Researcher: The site on this UspA domain protein from Sphingobacteriaceae mixes greasy side chains with polar loops and charges, so a binder has to cover nonpolar surface without stranding groups that need hydrogen bonds.

The target is: MGNILFNAEFNIGNRTLGGPITVADEQEYLFVNRNTGDDIYFKLKKSENGQWRQTAGATSFSIPQVIIDLVGQQIDDHLGK

The starting design, a 75-residue helical minibinder, is: SLEEKAKEVAKRLKNASEKEKEEVYDEVKDFLLKLKKSGKKKDIMSFVLMIAVYSDGSAGDFIDRLMKLAKELQQ

Backbone model:
């Protein structure tokens, strides 16, 4: 069962994506977009080298690394890192 | 690379006239069709999302058109 850490919000062009960040597992998080009706959600984990990477997604396309980085930065900011 | 191409598109859109935006749209459409034909369907929406991120809000209506096209091509 994942706990909601915070609600992330960020812009992609003129779209504001946003929704809950929950804990999926140790150091693994789930983002679900709830703002735009776009079917965008994914799990992400911070690698040993400090880079965030997608570990799972329920979309039919690859989530760009630049979006993974945007969400990962907000998680880092939330945790004080 | 796909990311570098997306940055180039976003740069062209920064101060583009509506006429220039239509030219970019046609070029992006042709590129997305090539991705589909080469079996790289997962890259279609990914490319458009990269353009959207690098455009920084200046071409919102154009980005919406591209996202609609990408959804159609990935089906």
């Amino acid at each position: 069962m994942g706990n909601i850490l915070f609600n992330a919000e960020f812009n992609i062009g003129n779209r504001t994506l946003g929704g809950p960040i929950t804990v999926a597992d140790e150091q693994e998080y789930l983002f679900v977009n709830r703002n735009t009706g776009d079917d965008i959600y994914f799990k992400l984990k911070k690698s040993e080298n400090g880079q965030w990477r997608q570990t799972a997604g329920a979309t039919s396309f690859s989530i760009p690394q630049v979006i993974i980085d945007l969400v990962g930065q907000q998680i880092d900011d939330h945790l004080g890192k | 690379s796909l990311e570098e191409k997306a940055k180039e598109v976003a740069k062209r859109l920064k101060n583009a006239s509506e006429k220039e935006k239509e030219e970019v749209y046609d070029e992006v459409k042709d590129f997305l069709l090539k991705l589909k034909k080469s079996g790289k369907k997962k890259d279609i929406m990914s490319f458009v999302l990269m353009i959207a991120v690098y455009s920084d809000g200046s071409a919102g209506d154009f980005i919406d058109r591209l996202m609609k096209l990408a959804k159609e091509l990935q089906q």

Modeller: All structures and binding effects here are computed, and none is measured. The binder meets the site with helices 3 and 4. Each round alters the best design so far, the template, and residues are the binder's unless marked as the target's.

Researcher: Round 1 makes Leu49Pro, Ala52Pro, Tyr54Phe and Gln74Asp. On the target, Leu49 touches Phe61, Pro64 and Ile67; Ala52 meets Ile12 and Gly13; Tyr54 touches Val66; and Gln74 grazes Ser60 and Phe61. What happens?

Modeller: The variant ranks far lower, with no reliable binding arrangement. Proline lacks the backbone hydrogen that a helix needs, so two probably disrupt helix 3.

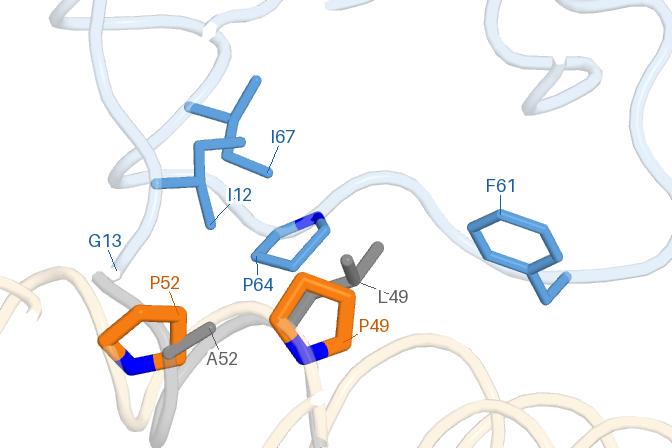
Leu49Pro and Ala52Pro overlaid on the template's pose near target Ile12 and Phe61, with old side chains gray, new ones orange and target residues blue. These views use one predicted model apiece and draw its polar contacts as dashes; the discussion ignores those that don't recur across predictions.

Researcher: What about Met45Trp and Ala52Phe? Met45 rests on target Phe61, and Ala52 on target Ile12.

Modeller: The pair is computed to be unfavorable, and its placement is uncertain. Ala52 lies close enough for a backbone hydrogen bond with target Gly13, so a ring may not fit.

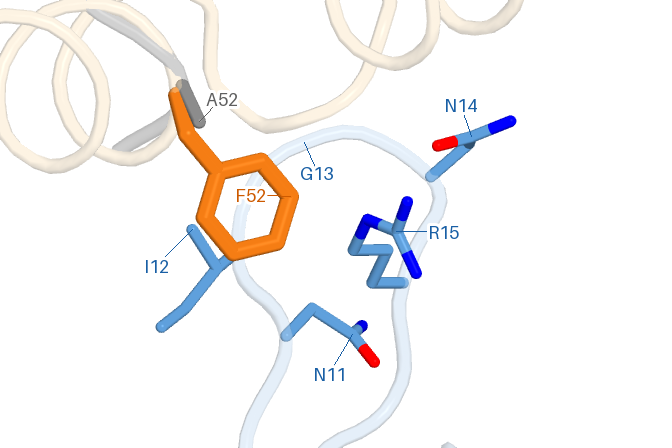
Ala52Phe overlaid on the template's pose beside target Ile12 and Gly13.

Researcher: Next, Lys42Glu accompanies Leu49Pro. Both original residues touch target Phe61, and Lys42 shares a backbone hydrogen bond with target Ser62.

Modeller: This is predicted to destabilize the complex greatly, leaving no dependable pose. Proline is again the suspect, though the charge reversal may contribute.

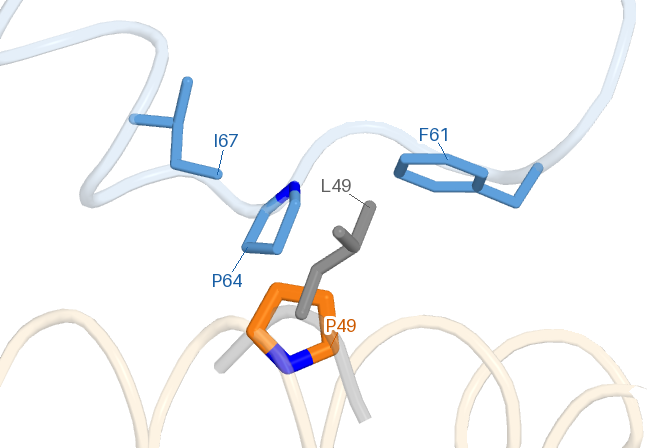
Leu49Pro with target Phe61, Pro64 and Ile67.

Researcher: And Lys5Ala in helix 1 with Ser58Ala in a loop, neither in steady contact with the target?

Modeller: The ranking is essentially unchanged, so the template stays. Neither alanine engages the target either.

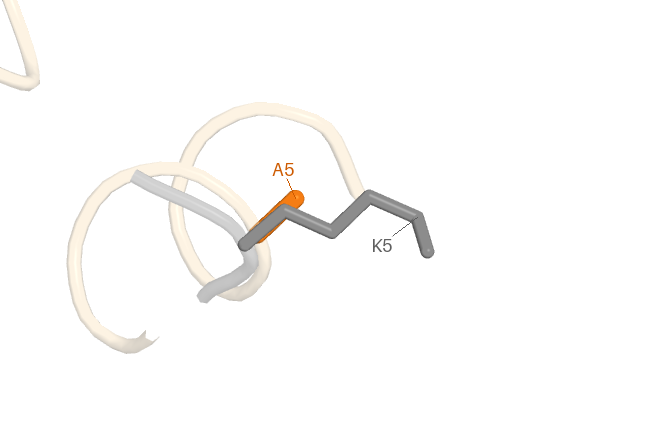
Lys5Ala, with no target residue nearby.

Researcher: Round 5 combines Met50Phe, Ala52Lys, Tyr54Phe and Gln74Trp. Met50 lies against target Pro64, and the others sit as in round 1.

Modeller: By the model, this variant is far less likely to bind, and it has no clear docking position. Crowding at position 52 is plausible, but cannot be separated from the other changes.

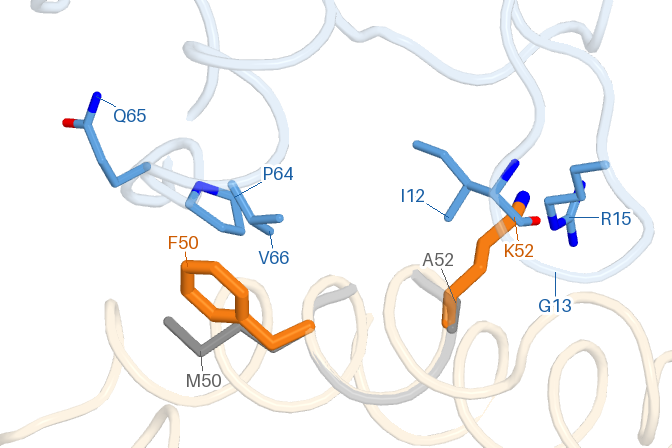
Ala52Lys and Met50Phe overlaid on the template's pose near target Ile12 and Pro64.

Researcher: How do Met50Leu and Met67Phe fare? These methionines touch target Pro64 and Arg15, respectively.

Modeller: They rank about level with the template and are not kept. Both replacements hold the same partners. Gly60 gains a backbone hydrogen bond to target Asn14, while Tyr54 leaves target Val66 and Lys71 nears the like charge of target Arg15, so gains and losses may cancel.

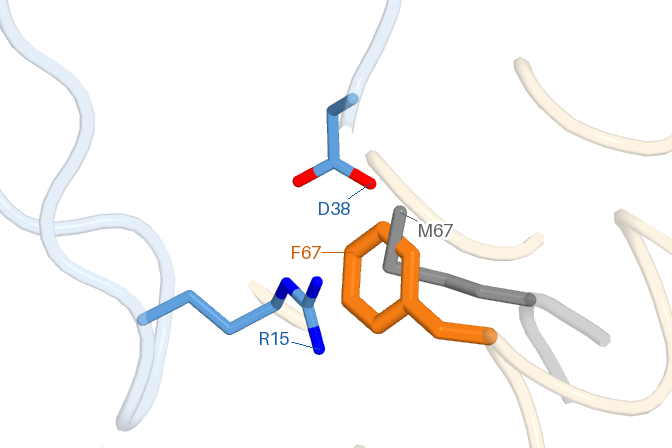
Met67Phe beside target Arg15 and Asp38.

Researcher: Round 7 makes Gly60Ala and Met67Leu in helix 4. Gly60 only brushes target Asn14, and Met67 leans on target Arg15.

Modeller: The modelled interaction gets much stronger, and this becomes the template. Ala60 fits against target Gly13 and Asn14, Leu67 and Leu49 reach target Ile12, and Asp61 hydrogen-bonds to target Asn14. Val53 trades target Ile12 for Leu70. Ala52's backbone bond disappears, as does the salt bridge from Asp64 to target Arg15. Alanine may steady the helix while leucine covers nonpolar surface, though their shares are unknown.

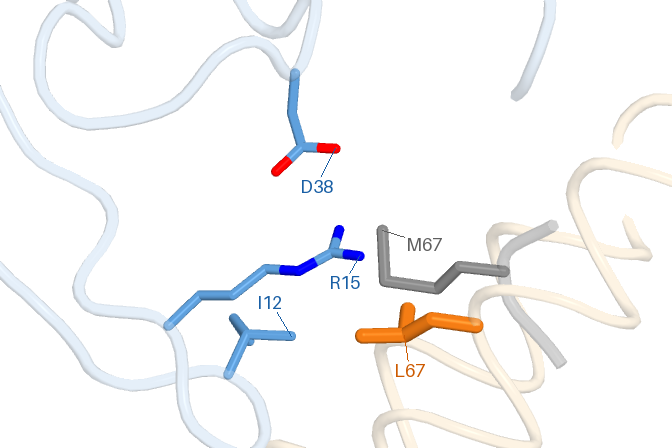
Met67Leu with target Ile12, Arg15 and Asp38.

Researcher: Now take Ala52Gly and Gln74Met. Ala52 touches target Ile12, and Gln74 here hydrogen-bonds to the backbone of target Ser60.

Modeller: They are predicted to stabilize the complex, and both carry forward. Met74 settles on target Phe61, a good match between a flexible nonpolar chain and a ring. Gly52 hardly meets target Ile12, but Val53 and Ile63 now reach it, perhaps because glycine makes room. Leu67 adds contact with target Arg15.

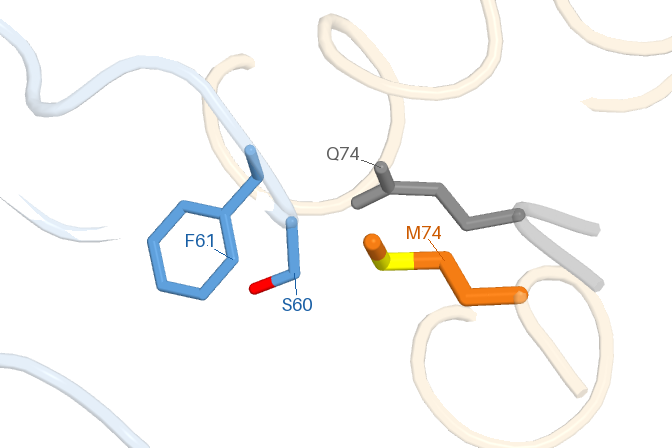
Gln74Met beside target Ser60 and Phe61.

Researcher: Round 9 brings Val53Ile, Tyr54Phe, Ala60Val and Asp64Tyr. On the target, Val53 touches Ile12, Val66, Ile67 and Leu70; Tyr54 meets Val66; Ala60 covers Gly13 and Asn14; and Asp64 hydrogen-bonds to Asn14.

Modeller: The set is computed to be very unfavorable. The first three keep their partners, but Tyr64 merely skims target Asn14, Asp61 loses its bond there, and Leu67 leaves target Ile12. Added bulk probably upsets the hydrogen bonding to this loop.

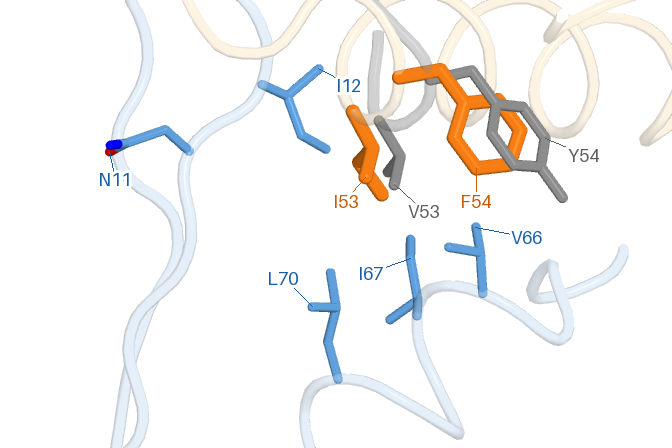
Val53Ile and Tyr54Phe with target Ile12, Val66, Ile67 and Leu70.

Researcher: What if Leu67Met and Met74Gln restore the starting residues? Leu67 touches target Ile12 and Arg15, and Met74 target Phe61.

Modeller: The modelled interaction gets much weaker. Met67 lies against target Arg15 and Asp38, Gln74 scarcely reaches target Phe61, and Val53 loses target Ile12 and Leu70. Position 52's backbone bond and Asp64's salt bridge return, but apparently cannot replace the nonpolar packing.

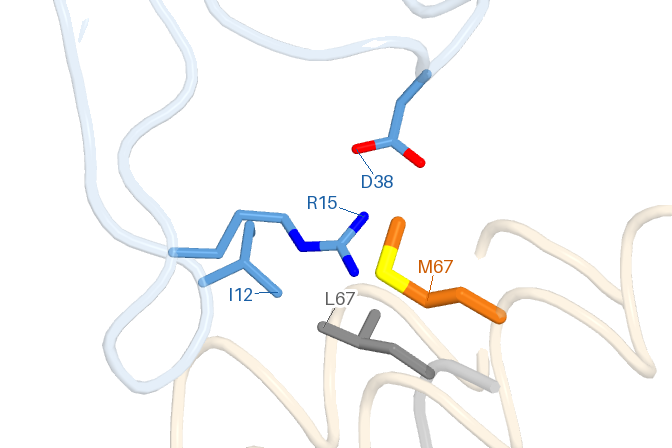
Leu67Met with target Ile12, Arg15 and Asp38.

Researcher: Next come Lys42Arg, Ser46Asp, Leu49Phe and Leu67Ile. Lys42 and Ser46 hydrogen-bond to the backbone of target Ser62, and both leucines touch target Ile12.

Modeller: This ranks far lower, and no trustworthy pose emerges. Phenylalanine may overfill Leu49's place, and charged aspartate cannot donate serine's hydrogen bond, but neither effect is isolated.

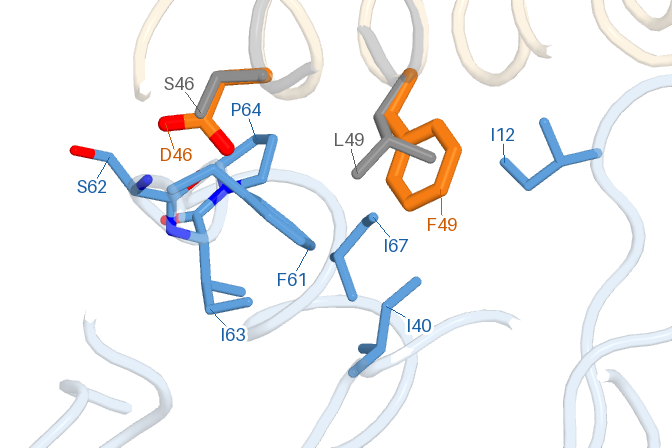
Leu49Phe and Ser46Asp overlaid on the template's pose near target Phe61, Ser62 and Pro64.

Researcher: Round 12 makes Glu3Asp in helix 1, Ser55Ala in helix 3, and Asp56Asn and Ser58Ala in the following loop. None of these positions consistently touches the target.

Modeller: The combination is computed to be favorable and becomes the template. The new residues make no steady contacts either, so the interface does not explain the gain.

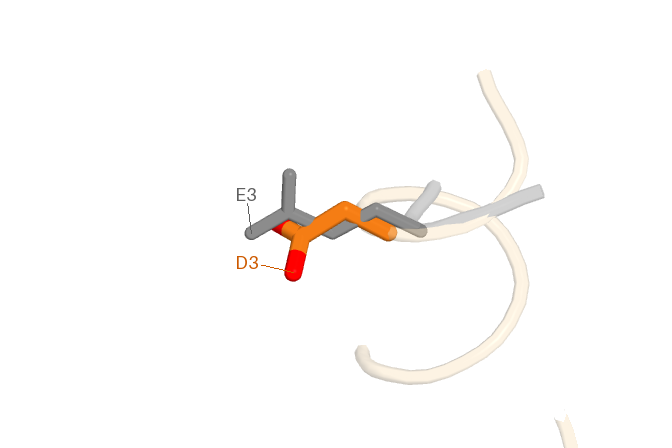
Glu3Asp, with no target residue nearby.

Researcher: What of Met45Phe, Ala60Asn, Leu67Phe and Met74Asn? Both methionines touch target Phe61, while Ala60 and Leu67 cover the target's stretch from Ile12 to Arg15.

Modeller: The model makes binding much less likely and cannot place the binder reliably. Both patches may be disturbed at once.

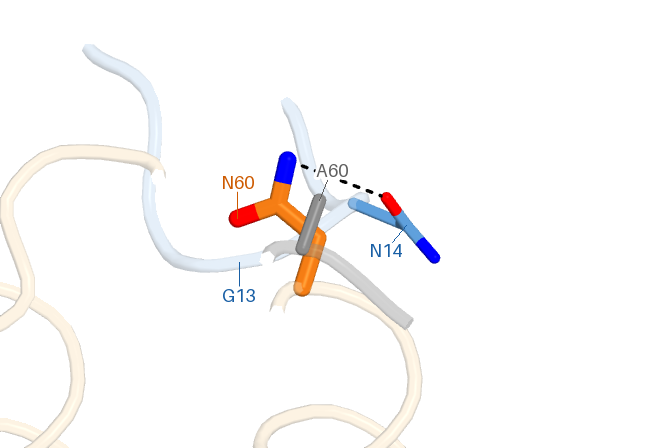
Ala60Asn beside target Gly13 and Asn14.

Researcher: Round 14 has Asp43Thr, Met50Val, Leu67Tyr and Met74Lys. On the target, Asp43 grazes Ser62, Met50 touches Pro64, Leu67 spans Ile12 and Arg15, and Met74 meets Phe61.

Modeller: These are predicted to destabilize the complex severely. Thr43 has no steady partner, and Val50 adds target Val66. Tyr67 hydrogen-bonds to target Asp38, but it and Val53 lose target Ile12, while Lys74 only brushes target Phe61. Uncovering those nonpolar residues is the likely cost.

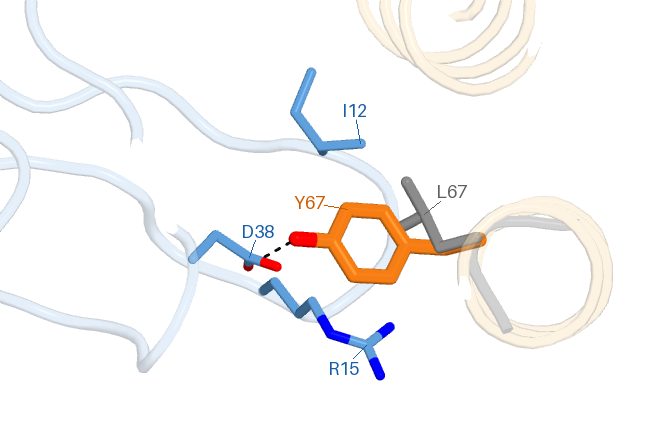
Leu67Tyr with target Ile12, Arg15 and Asp38.

Researcher: And Asp61Pro with Ile63Leu? Asp61 hydrogen-bonds to target Asn14, and Ile63 sits on target Ile12 and Gly13.

Modeller: That pair ranks far below the template. Pro61 loses the hydrogen bond, Leu63 and Ala60 lose target Gly13, and Val53 leaves target Ile12 and Leu70. The polar contacts of round 10 reappear, suggesting a similar shift in how the binder sits.

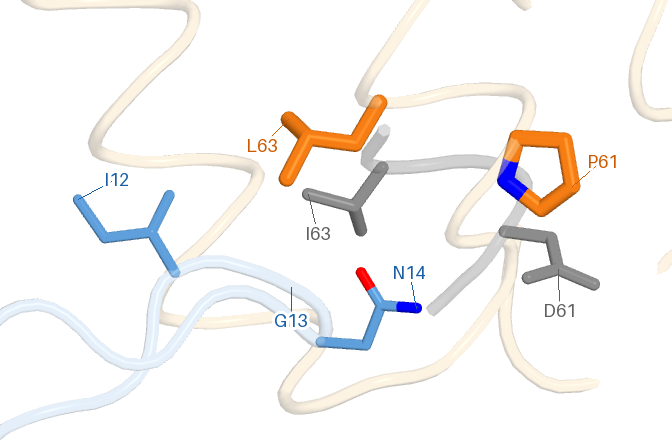
Ile63Leu and Asp61Pro with target Ile12, Gly13 and Asn14.

Researcher: Round 16 makes Val53Arg and Lys71Arg. Val53 nestles among target Ile12, Val66, Ile67 and Leu70, and Lys71 forms a salt bridge with target Asp38.

Modeller: The modelled interaction weakens. Arg71 keeps the bridge. Arg53 bonds to the backbone of target Asn11 but loses target Ile67, and the binder's Leu67 leaves target Arg15. A charge probably suits Val53's greasy surroundings poorly.

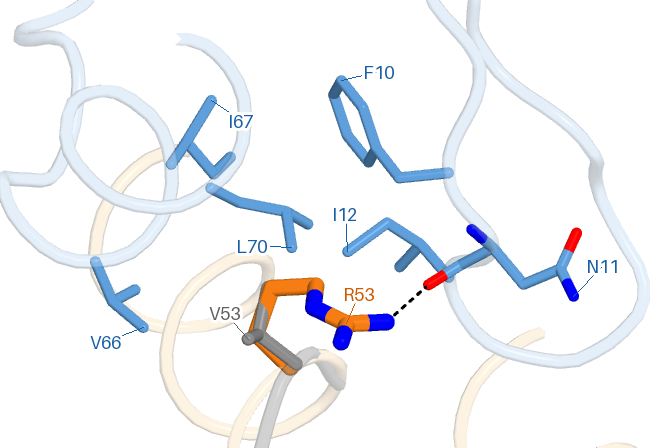
Val53Arg among target Asn11, Ile12, Val66, Ile67 and Leu70.

Researcher: How about Leu49Val and Ile63Met? Leu49 touches target Ile12, Phe61, Pro64 and Ile67, and Ile63 target Ile12 and Gly13.

Modeller: Together they are computed to be highly unfavorable. Val49 misses target Phe61, Met63 and Val53 lose target Ile12, and Lys42 loses its backbone bond with target Ser62. Both replacements are nonpolar, so reach and shape seem to matter too.

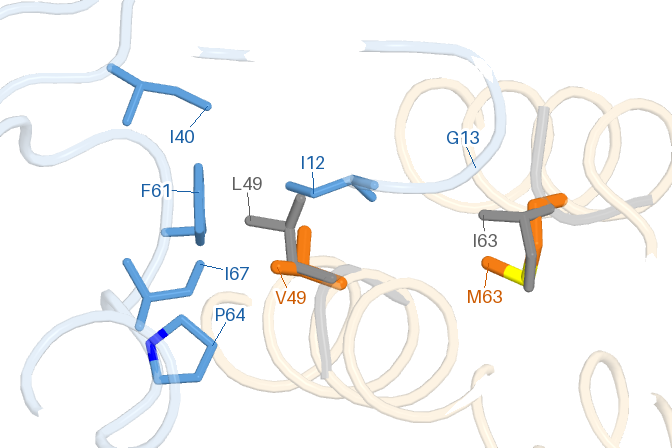
Leu49Val and Ile63Met with target Ile12, Gly13 and Phe61.

Researcher: Round 18 pairs Asp61Arg with Leu67Tyr, where Asp61 bonds to target Asn14 and Leu67 touches target Ile12 and Arg15.

Modeller: Binding becomes far less likely, by the model. Arg61 hardly reaches target Asn14. Tyr67 again gives up target Ile12 and bonds to target Asp38, possibly displacing Lys71, whose salt bridge is lost.

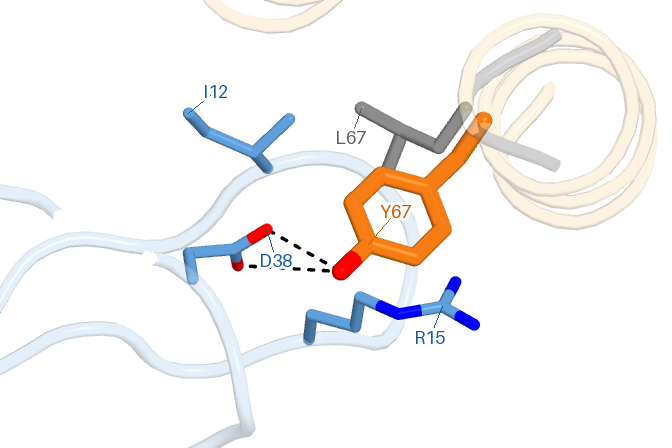
Leu67Tyr near target Ile12, Arg15 and Asp38.

Researcher: What do Ala60Val and Met74Ala do? Ala60 lies on target Gly13 and Asn14, and Met74 on target Phe61.

Modeller: The variant ranks lower. Val60 keeps its partners, but Ala74 appears too short to reach the target. Leu67 also loses target Ile12, as it does alongside Val60 in round 9, and Lys71 loses its salt bridge, so valine may nudge helix 4 aside.

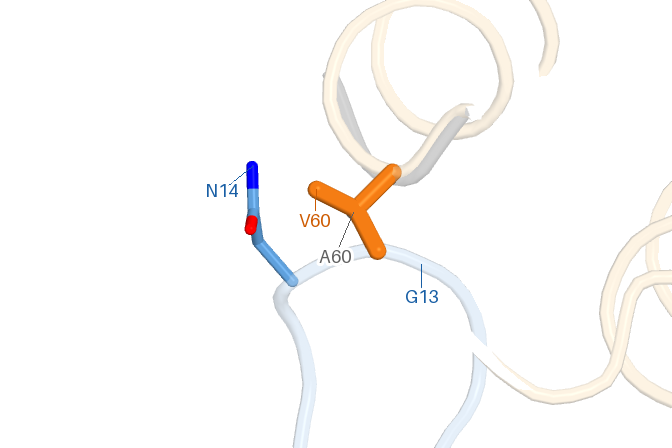
Ala60Val beside target Gly13 and Asn14.

Researcher: Which design comes out best overall?

Modeller: The template from round 12, which ranks far above the start and has a confidently predicted interface. It carries Glu3Asp, Ala52Gly, Ser55Ala, Asp56Asn, Ser58Ala, Gly60Ala, Met67Leu and Gln74Met.

Its sequence is: SLDEKAKEVAKRLKNASEKEKEEVYDEVKDFLLKLKKSGKKKDIMSFVLMIGVYANGAAADFIDRLLKLAKELMQ

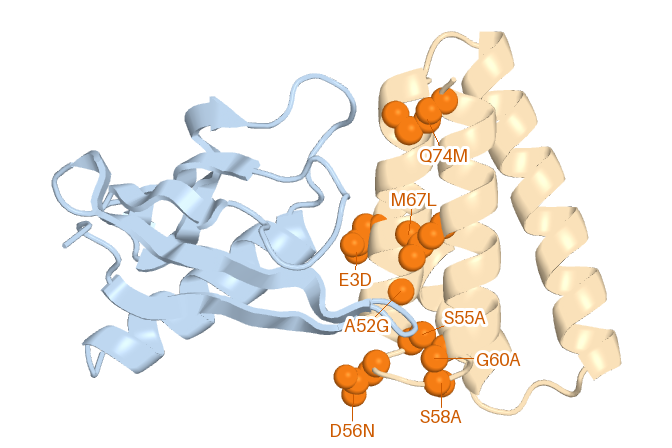
The final complex, with the target pale blue, the binder pale orange and side chains that differ from the start as orange spheres.

Researcher: So what does this target want from a binder?

Modeller: The predictions favor well-fitted nonpolar side chains: Leu49, Val53, Ile63 and Leu67 around target Ile12; Met45, Leu49 and Met74 on target Phe61; and Met50 and the ring of Tyr54 on target Pro64 and Val66. They favor small residues where the chains come close, glycine at 52 and alanine at 60.

Polar contacts frame that packing. Lys42 and Ser46 bond to the target's loop backbone, Asp61 and Asp64 to target Asn14, and Lys71 pairs with target Asp38.

Because substitutions come in groups, these individual preferences are inferences. Still, the predictions argue against proline in the interface helices, bulk at 52 or 60, charge at 53, and replacing the aspartates that hold target Asn14. Most consistently, they disfavor giving up packing on target Ile12 or Phe61, even when a hydrogen bond or salt bridge comes in return.